The target is Prophage ps1 protein 11, a transcriptional regulator.

Target sequence: MKFTSRYTLKDLRELNHLTLKQVARKVKLNRERIAELEQDSSFITIDEMFRFSKFYGLSIKYIFIGEQVDFDRKLNEYLGGTP

Starting nanobody, numbered sequentially along the chain: QVQLVESGGGLVQPGGSLRLSCAASGFNLGVHEMNWVRQPPGKGLEWVSGISTYSGSTTYADSVEGRFTIIRDNDKKMVYLQMTSLKTEDTAVYYCAREKYYDSDDYLEPSFVEGQGTQVTVSS

Every structure and binding effect described here is a model's prediction, and none is an experimental measurement.

## Mutant 1: K100P/F112Y

Q: The starting nanobody cannot be placed reliably on the target, so its K100 and F112 have no contacts to go by. What does K100P/F112Y do?

A: Predicted affinity rises sharply, and this mutant becomes the reference, the design on which further mutations are made and judged. P100 lies against target F50 and K54, while Y112 packs against target D47 and F50 and hydrogen bonds to D47. Proline may stiffen the binding loop and remove a repulsion from K54, though either mutation could account for the gain.

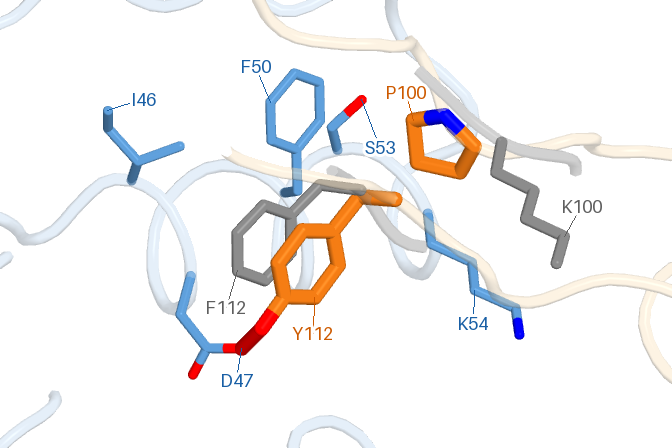
K100P and F112Y near target D47, F50 and K54, with old side chains gray, new ones orange and target residues blue. Each close-up shows one of several predicted models, with close polar atoms joined by dashes; the text goes by what most predictions agree on, which may be fewer bonds.

## Mutant 2: S52D/P110S

Q: Neither S52 nor P110 of the binder keeps steady contact with the target. Does S52D/P110S matter?

A: It is predicted to be harmful, so the reference stays. D52 finds no partner, S110 only grazes target K54, and binder D62 loses its packing against target K2. These small shifts do not clearly explain the loss.

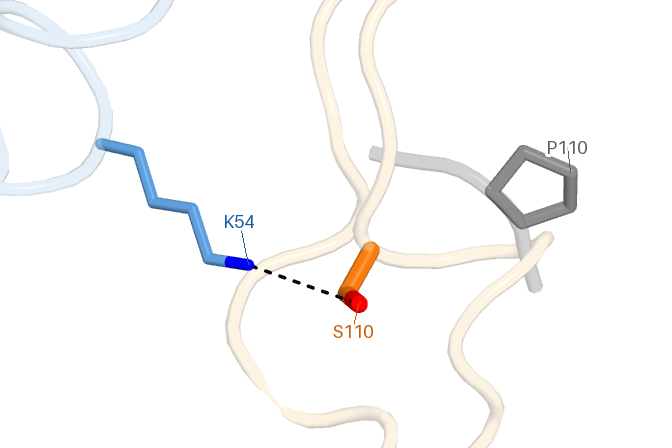
P110S beside target K54, with the old binder laid onto the new pose.

## Mutant 3: T59L/E99R/S111T

Q: Binder T59 rests against target K61, and binder S111 brushes target K54. Binder E99 packs against target F50 and S59, and hydrogen bonds to S59 and the backbone of I60. How does T59L/E99R/S111T fare?

A: Predicted affinity is far lower, and the mutant is dropped. No dependable binding arrangement emerges. E99R is the natural suspect, since it replaces a hydrogen bond acceptor with a long, positive donor, but the other two mutations may contribute.

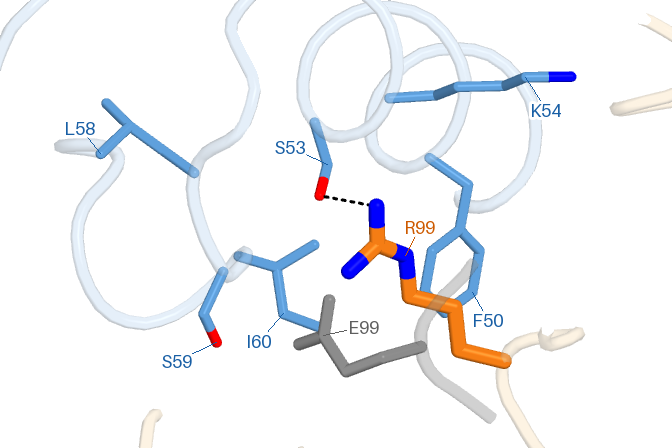
E99R among target F50, K54, S59 and I60.

## Mutant 4: D106E/S111Q

Q: Binder D106 and S111 each touch target K54 lightly. What happens when D106E/S111Q lengthens both side chains?

A: The mutant is inferior by the score and is set aside. Neither new residue holds a contact with the target. Longer polar side chains offer more reach but also more freedom, and these may simply turn toward water.

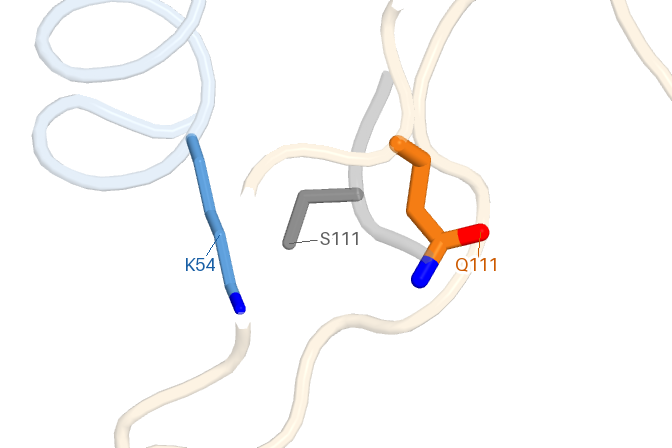
S111Q next to target K54.

## Mutant 5: E33D/N35F/E99S

Q: Binder E33 hydrogen bonds to target S59 and forms a salt bridge with target K61. Binder N35 lies against target I60, and binder E99 bonds to both S59 and I60. What follows from E33D/N35F/E99S?

A: Predicted affinity falls steeply, leaving the reference in place. The nanobody no longer has a well-defined position on the target. Shortening both glutamates probably puts their partners out of reach, and phenylalanine may crowd the same patch, but the effects cannot be separated.

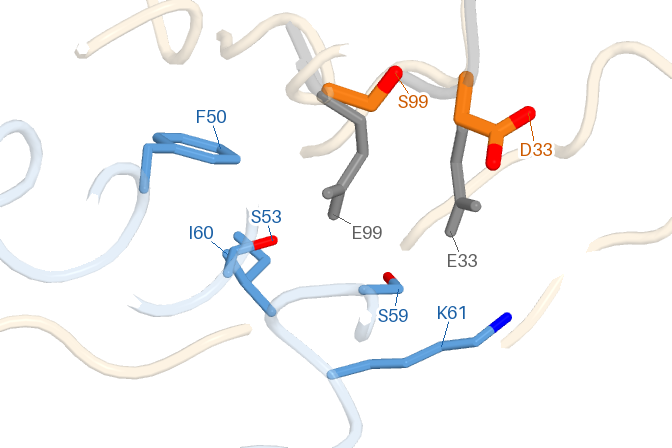
E33D and E99S near target S59, I60 and K61, with the mutant laid onto the earlier design's pose.

## Mutant 6: S52D/S104D

Q: Binder S52 and S104 have no lasting partner on the target. What comes of adding two negative charges with S52D/S104D?

A: The pair is predicted to be harmless, but brings no gain and is not kept. Neither aspartate engages the target, so both presumably stay in solvent. This hints that S52D alone does not explain the loss in mutant 2.

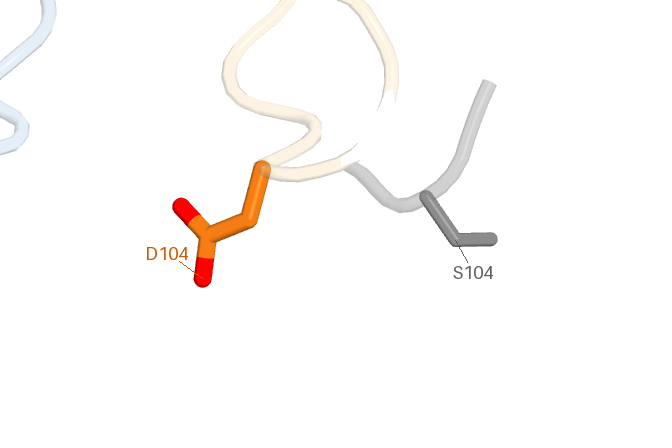
S104D with the old binder laid onto the new pose and no target residue close enough to draw.

## Mutant 7: N35R/P100E

Q: Binder N35 sits against target I60, and binder P100 against target F50 and K54. How does the complex respond to N35R/P100E?

A: This is expected to be a much weaker binder, and it is discarded. It cannot be docked with confidence. Although glutamate could in principle pair with K54, both mutations bring charge beside hydrophobic side chains, where shedding water is likely to be costly.

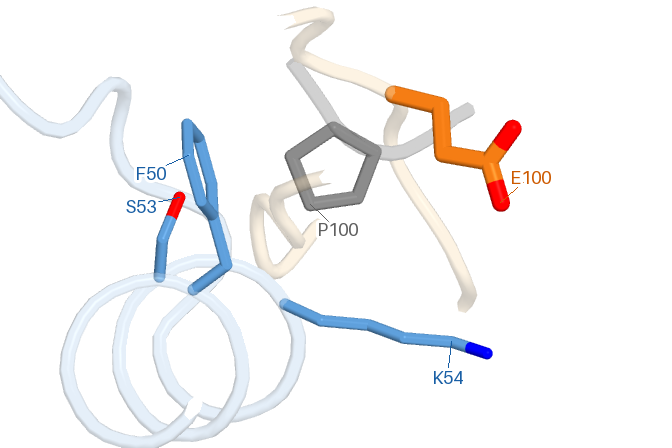
P100E near target F50, S53 and K54, with the mutant laid onto the earlier design's pose.

## Mutant 8: R98W/E99F

Q: Binder R98 just reaches target F50, while its neighbor E99 packs against that ring and bonds to target S59 and I60. What do two aromatic residues, R98W/E99F, do here?

A: They are predicted to be very harmful, and the reference stands. No trustworthy model of the complex remains. Phenylalanine cannot make the glutamate's hydrogen bonds, and tryptophan may be too bulky for the base of the loop.

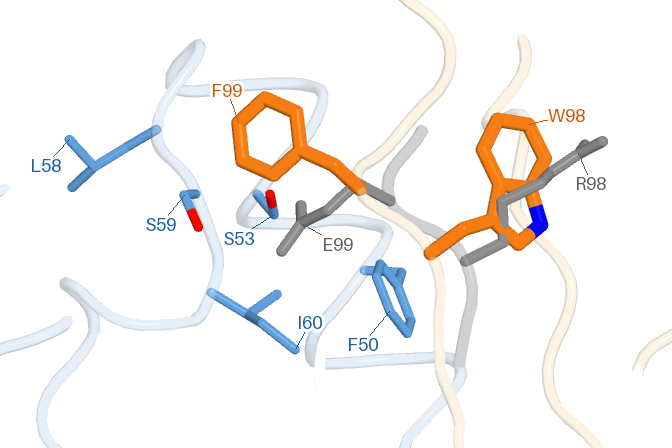
R98W and E99F beside target F50, S59 and I60.

## Mutant 9: P100N/D106Y

Q: Binder P100 meets target F50 and K54, and binder D106 skims that same lysine. Where does P100N/D106Y leave the design?

A: Its predicted affinity is lower, so neither mutation is kept. N100 and Y106 make no steady contact, and binder D62 comes away from target K2. Losing proline's compact, rigid ring is a plausible cause, although D106Y may share the blame.

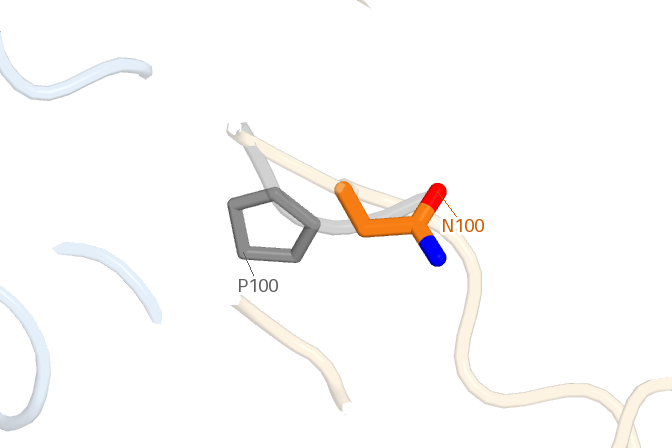
P100N with the old binder laid onto the new pose and no target residue near enough to show.

## Mutant 10: D106Q/Y112L

Q: Binder Y112 packs against target D47 and F50 and hydrogen bonds to D47, while binder D106 lightly touches target K54. What is the effect of D106Q/Y112L?

A: Predicted affinity falls, and the reference is unchanged. Q106 still grazes K54, and L112 packs against target I46 and D47 without a hydrogen bond. Farther away, binder E33 loses its links to target S59 and K61, and binder Y60 loses its backbone hydrogen bond to target M1. Such distant losses suggest that the whole nanobody shifts.

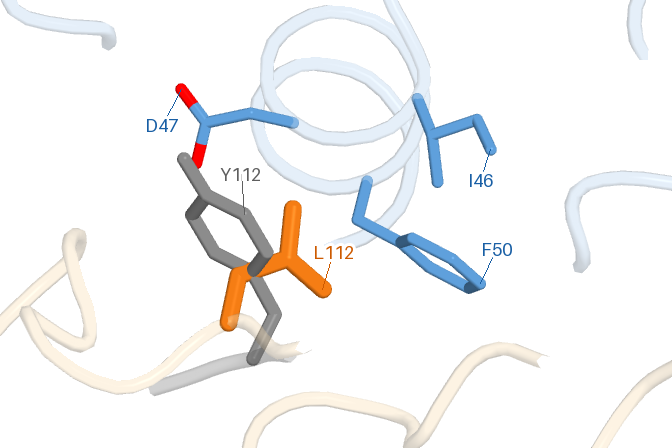
Y112L near target I46, D47 and F50, with the old binder laid onto the new pose.

## Mutant 11: T59Q/R98I

Q: Binder T59 leans on target K61, and binder R98 has a glancing contact with target F50. How does T59Q/R98I compare?

A: It is expected to be a weaker binder and is not carried forward. Q59 keeps the packing and adds a hydrogen bond to K61, while I98 still brushes F50. The contacts do not explain the decline, and an extra hydrogen bond is evidently no guarantee of progress.

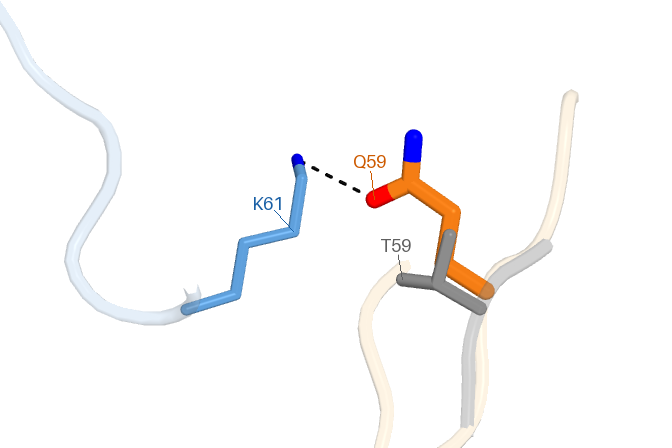
T59Q beside target K61.

## Mutant 12: T53G/Y112G

Q: Binder T53 has no steady contact, while binder Y112 bonds to target D47 and packs against D47 and F50. What if T53G/Y112G removes both side chains?

A: Predicted affinity is higher, and this mutant becomes the reference. G53 has no partner and G112 only skims F50, so new contacts do not account for the gain. Glycine may let either loop settle more comfortably. The tyrosine's hydrogen bond is dispensable in this combination, so its loss is probably not the whole story in mutant 10.

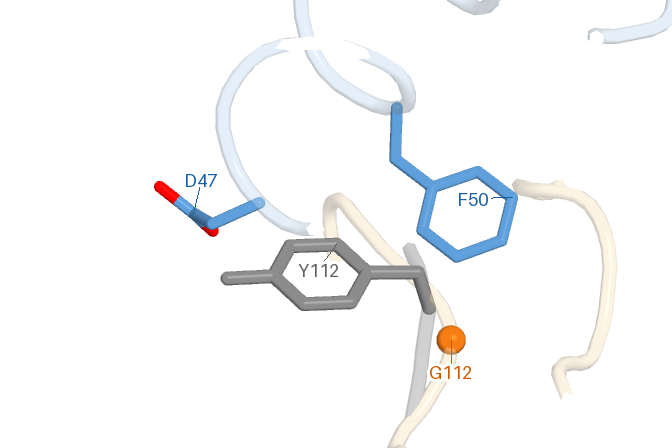
Y112G next to target D47 and F50.

## Mutant 13: Y101G/Y107V

Q: Binder Y101 hydrogen bonds through its backbone to target K54, and binder Y107 packs against that lysine. What does Y101G/Y107V change?

A: Predicted affinity stays about level, and the reference is retained. G101 loses steady contact and binder Y102 leaves target G57, but V107 now lies against target K26, V27 and R51. The loop appears to trade one set of contacts for another of similar worth.

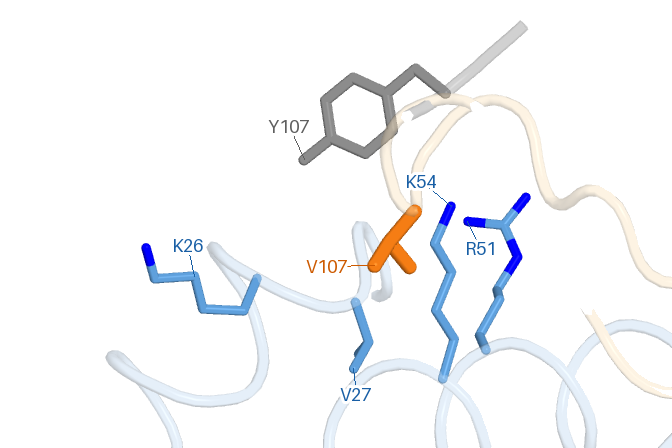
Y107V with target K26, V27, R51 and K54, the old binder laid onto the new pose.

## Mutant 14: N35F/P110Y

Q: Binder N35 rests on target I60, and binder P110 has no regular partner. How does N35F/P110Y turn out?

A: It is far inferior by the score and is rejected. F35 packs against target F50 and I60, while Y110 finds no contact. Binder V37 and L108 gain packing against target I46 and R51, respectively. However, binder E33 and E99 both lose their hydrogen bonds to target S59, as does binder Y60 to target M1. The ring at 35 may wedge these polar partners apart.

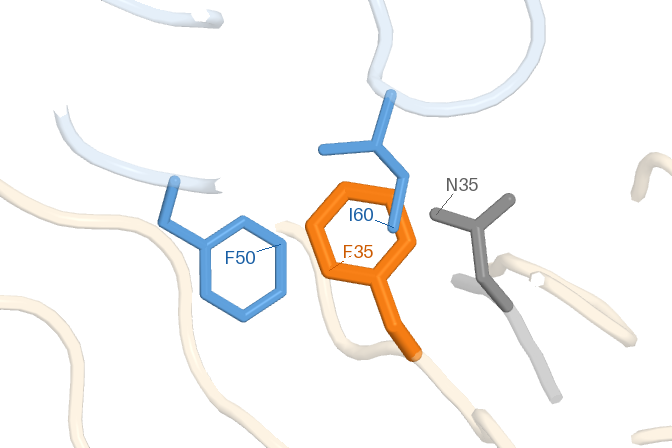
N35F beside target F50 and I60.

## Mutant 15: N35V/S55T/P110S

Q: Again binder N35 lies against target I60, while binder S55 and P110 lack steady contacts. What about N35V/S55T/P110S?

A: The combination is predicted to be helpful and becomes the reference. V35 touches I60 only lightly, S110 grazes target K54, and T55 has no partner. Binder V37 gains packing against target I46, while binder E33 loses its bond to target S59 and binder T59 leaves target K61. A small nonpolar residue may suit position 35 better than phenylalanine or arginine, but no single mutation can claim the gain.

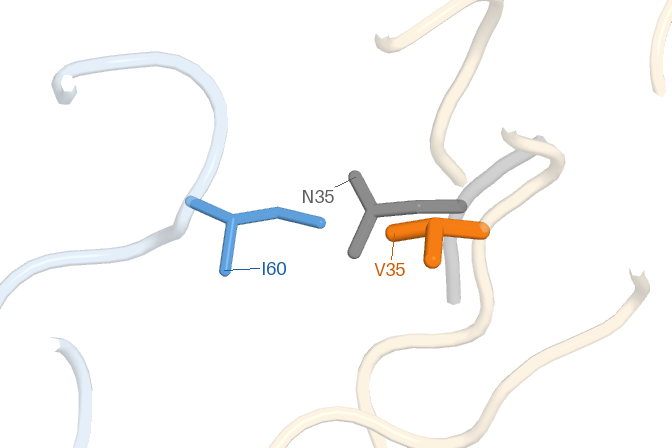
N35V next to target I60.

## Mutant 16: E99S/S110Y

Q: Binder E99 packs against target S59 and hydrogen bonds to it and to the backbone of target I60. Binder S110 brushes target K54. What does E99S/S110Y bring?

A: Predicted affinity falls, so the reference holds. S99 has only a faint contact with target F50, and binder L45 leaves target I44. Y110 packs against F50 and binder E33 regains its bond to S59, but these gains apparently do not compensate. Serine is probably too short to replace the glutamate's hydrogen bonds.

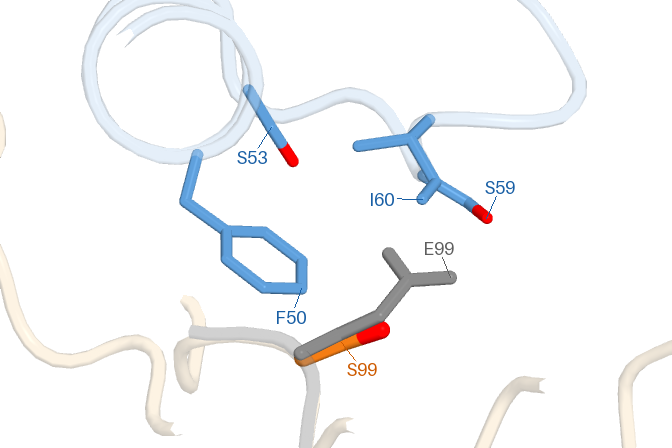
E99S among target F50, S53, S59 and I60.

## What the predictions favor

The best design overall is mutant 15, with far higher predicted affinity than the start. It differs from the start by N35V/T53G/S55T/K100P/P110S/F112G.

Final sequence: QVQLVESGGGLVQPGGSLRLSCAASGFNLGVHEMVWVRQPPGKGLEWVSGISGYTGSTTYADSVEGRFTIIRDNDKKMVYLQMTSLKTEDTAVYYCAREPYYDSDDYLESSGVEGQGTQVTVSS

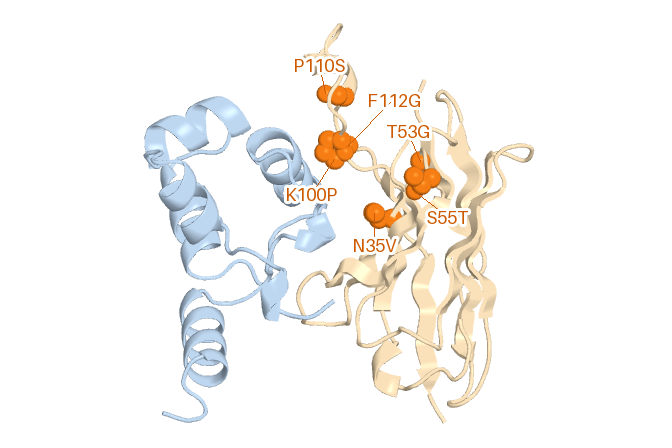
The whole final complex, with the target pale blue, the binder pale orange and side chains that differ from the start as orange spheres.

The predictions favor a binder that combines polar anchoring at target S59, I60 and K61 with packing over target I46 and F50. Glutamate suits binder position 99, where it bonds to S59 and the I60 backbone, and position 33, where it pairs with K61. Proline suits position 100, against target F50 and K54. Every mutant that replaces E99 or P100 fares worse, though each also carries other mutations.

Around these positions, the favored contacts are mostly hydrophobic or aromatic. Binder V37, L45, Y95 and E114 surround target I46, binder A97 meets target F50, and binder W47 covers target M1, I60 and K61. Binder Y60 and D62 hydrogen bond to the backbone of target M1. Binder Y102 and Y107 reach target G57 and K54, respectively, in contacts that seem replaceable.

Small side chains appear to suit binder positions 35 and 112, which end as valine and glycine. The predictions argue against bulk or positive charge at 35, giving up the glutamate at 99 or the proline at 100, and adding packing at the expense of the hydrogen bonds from E99.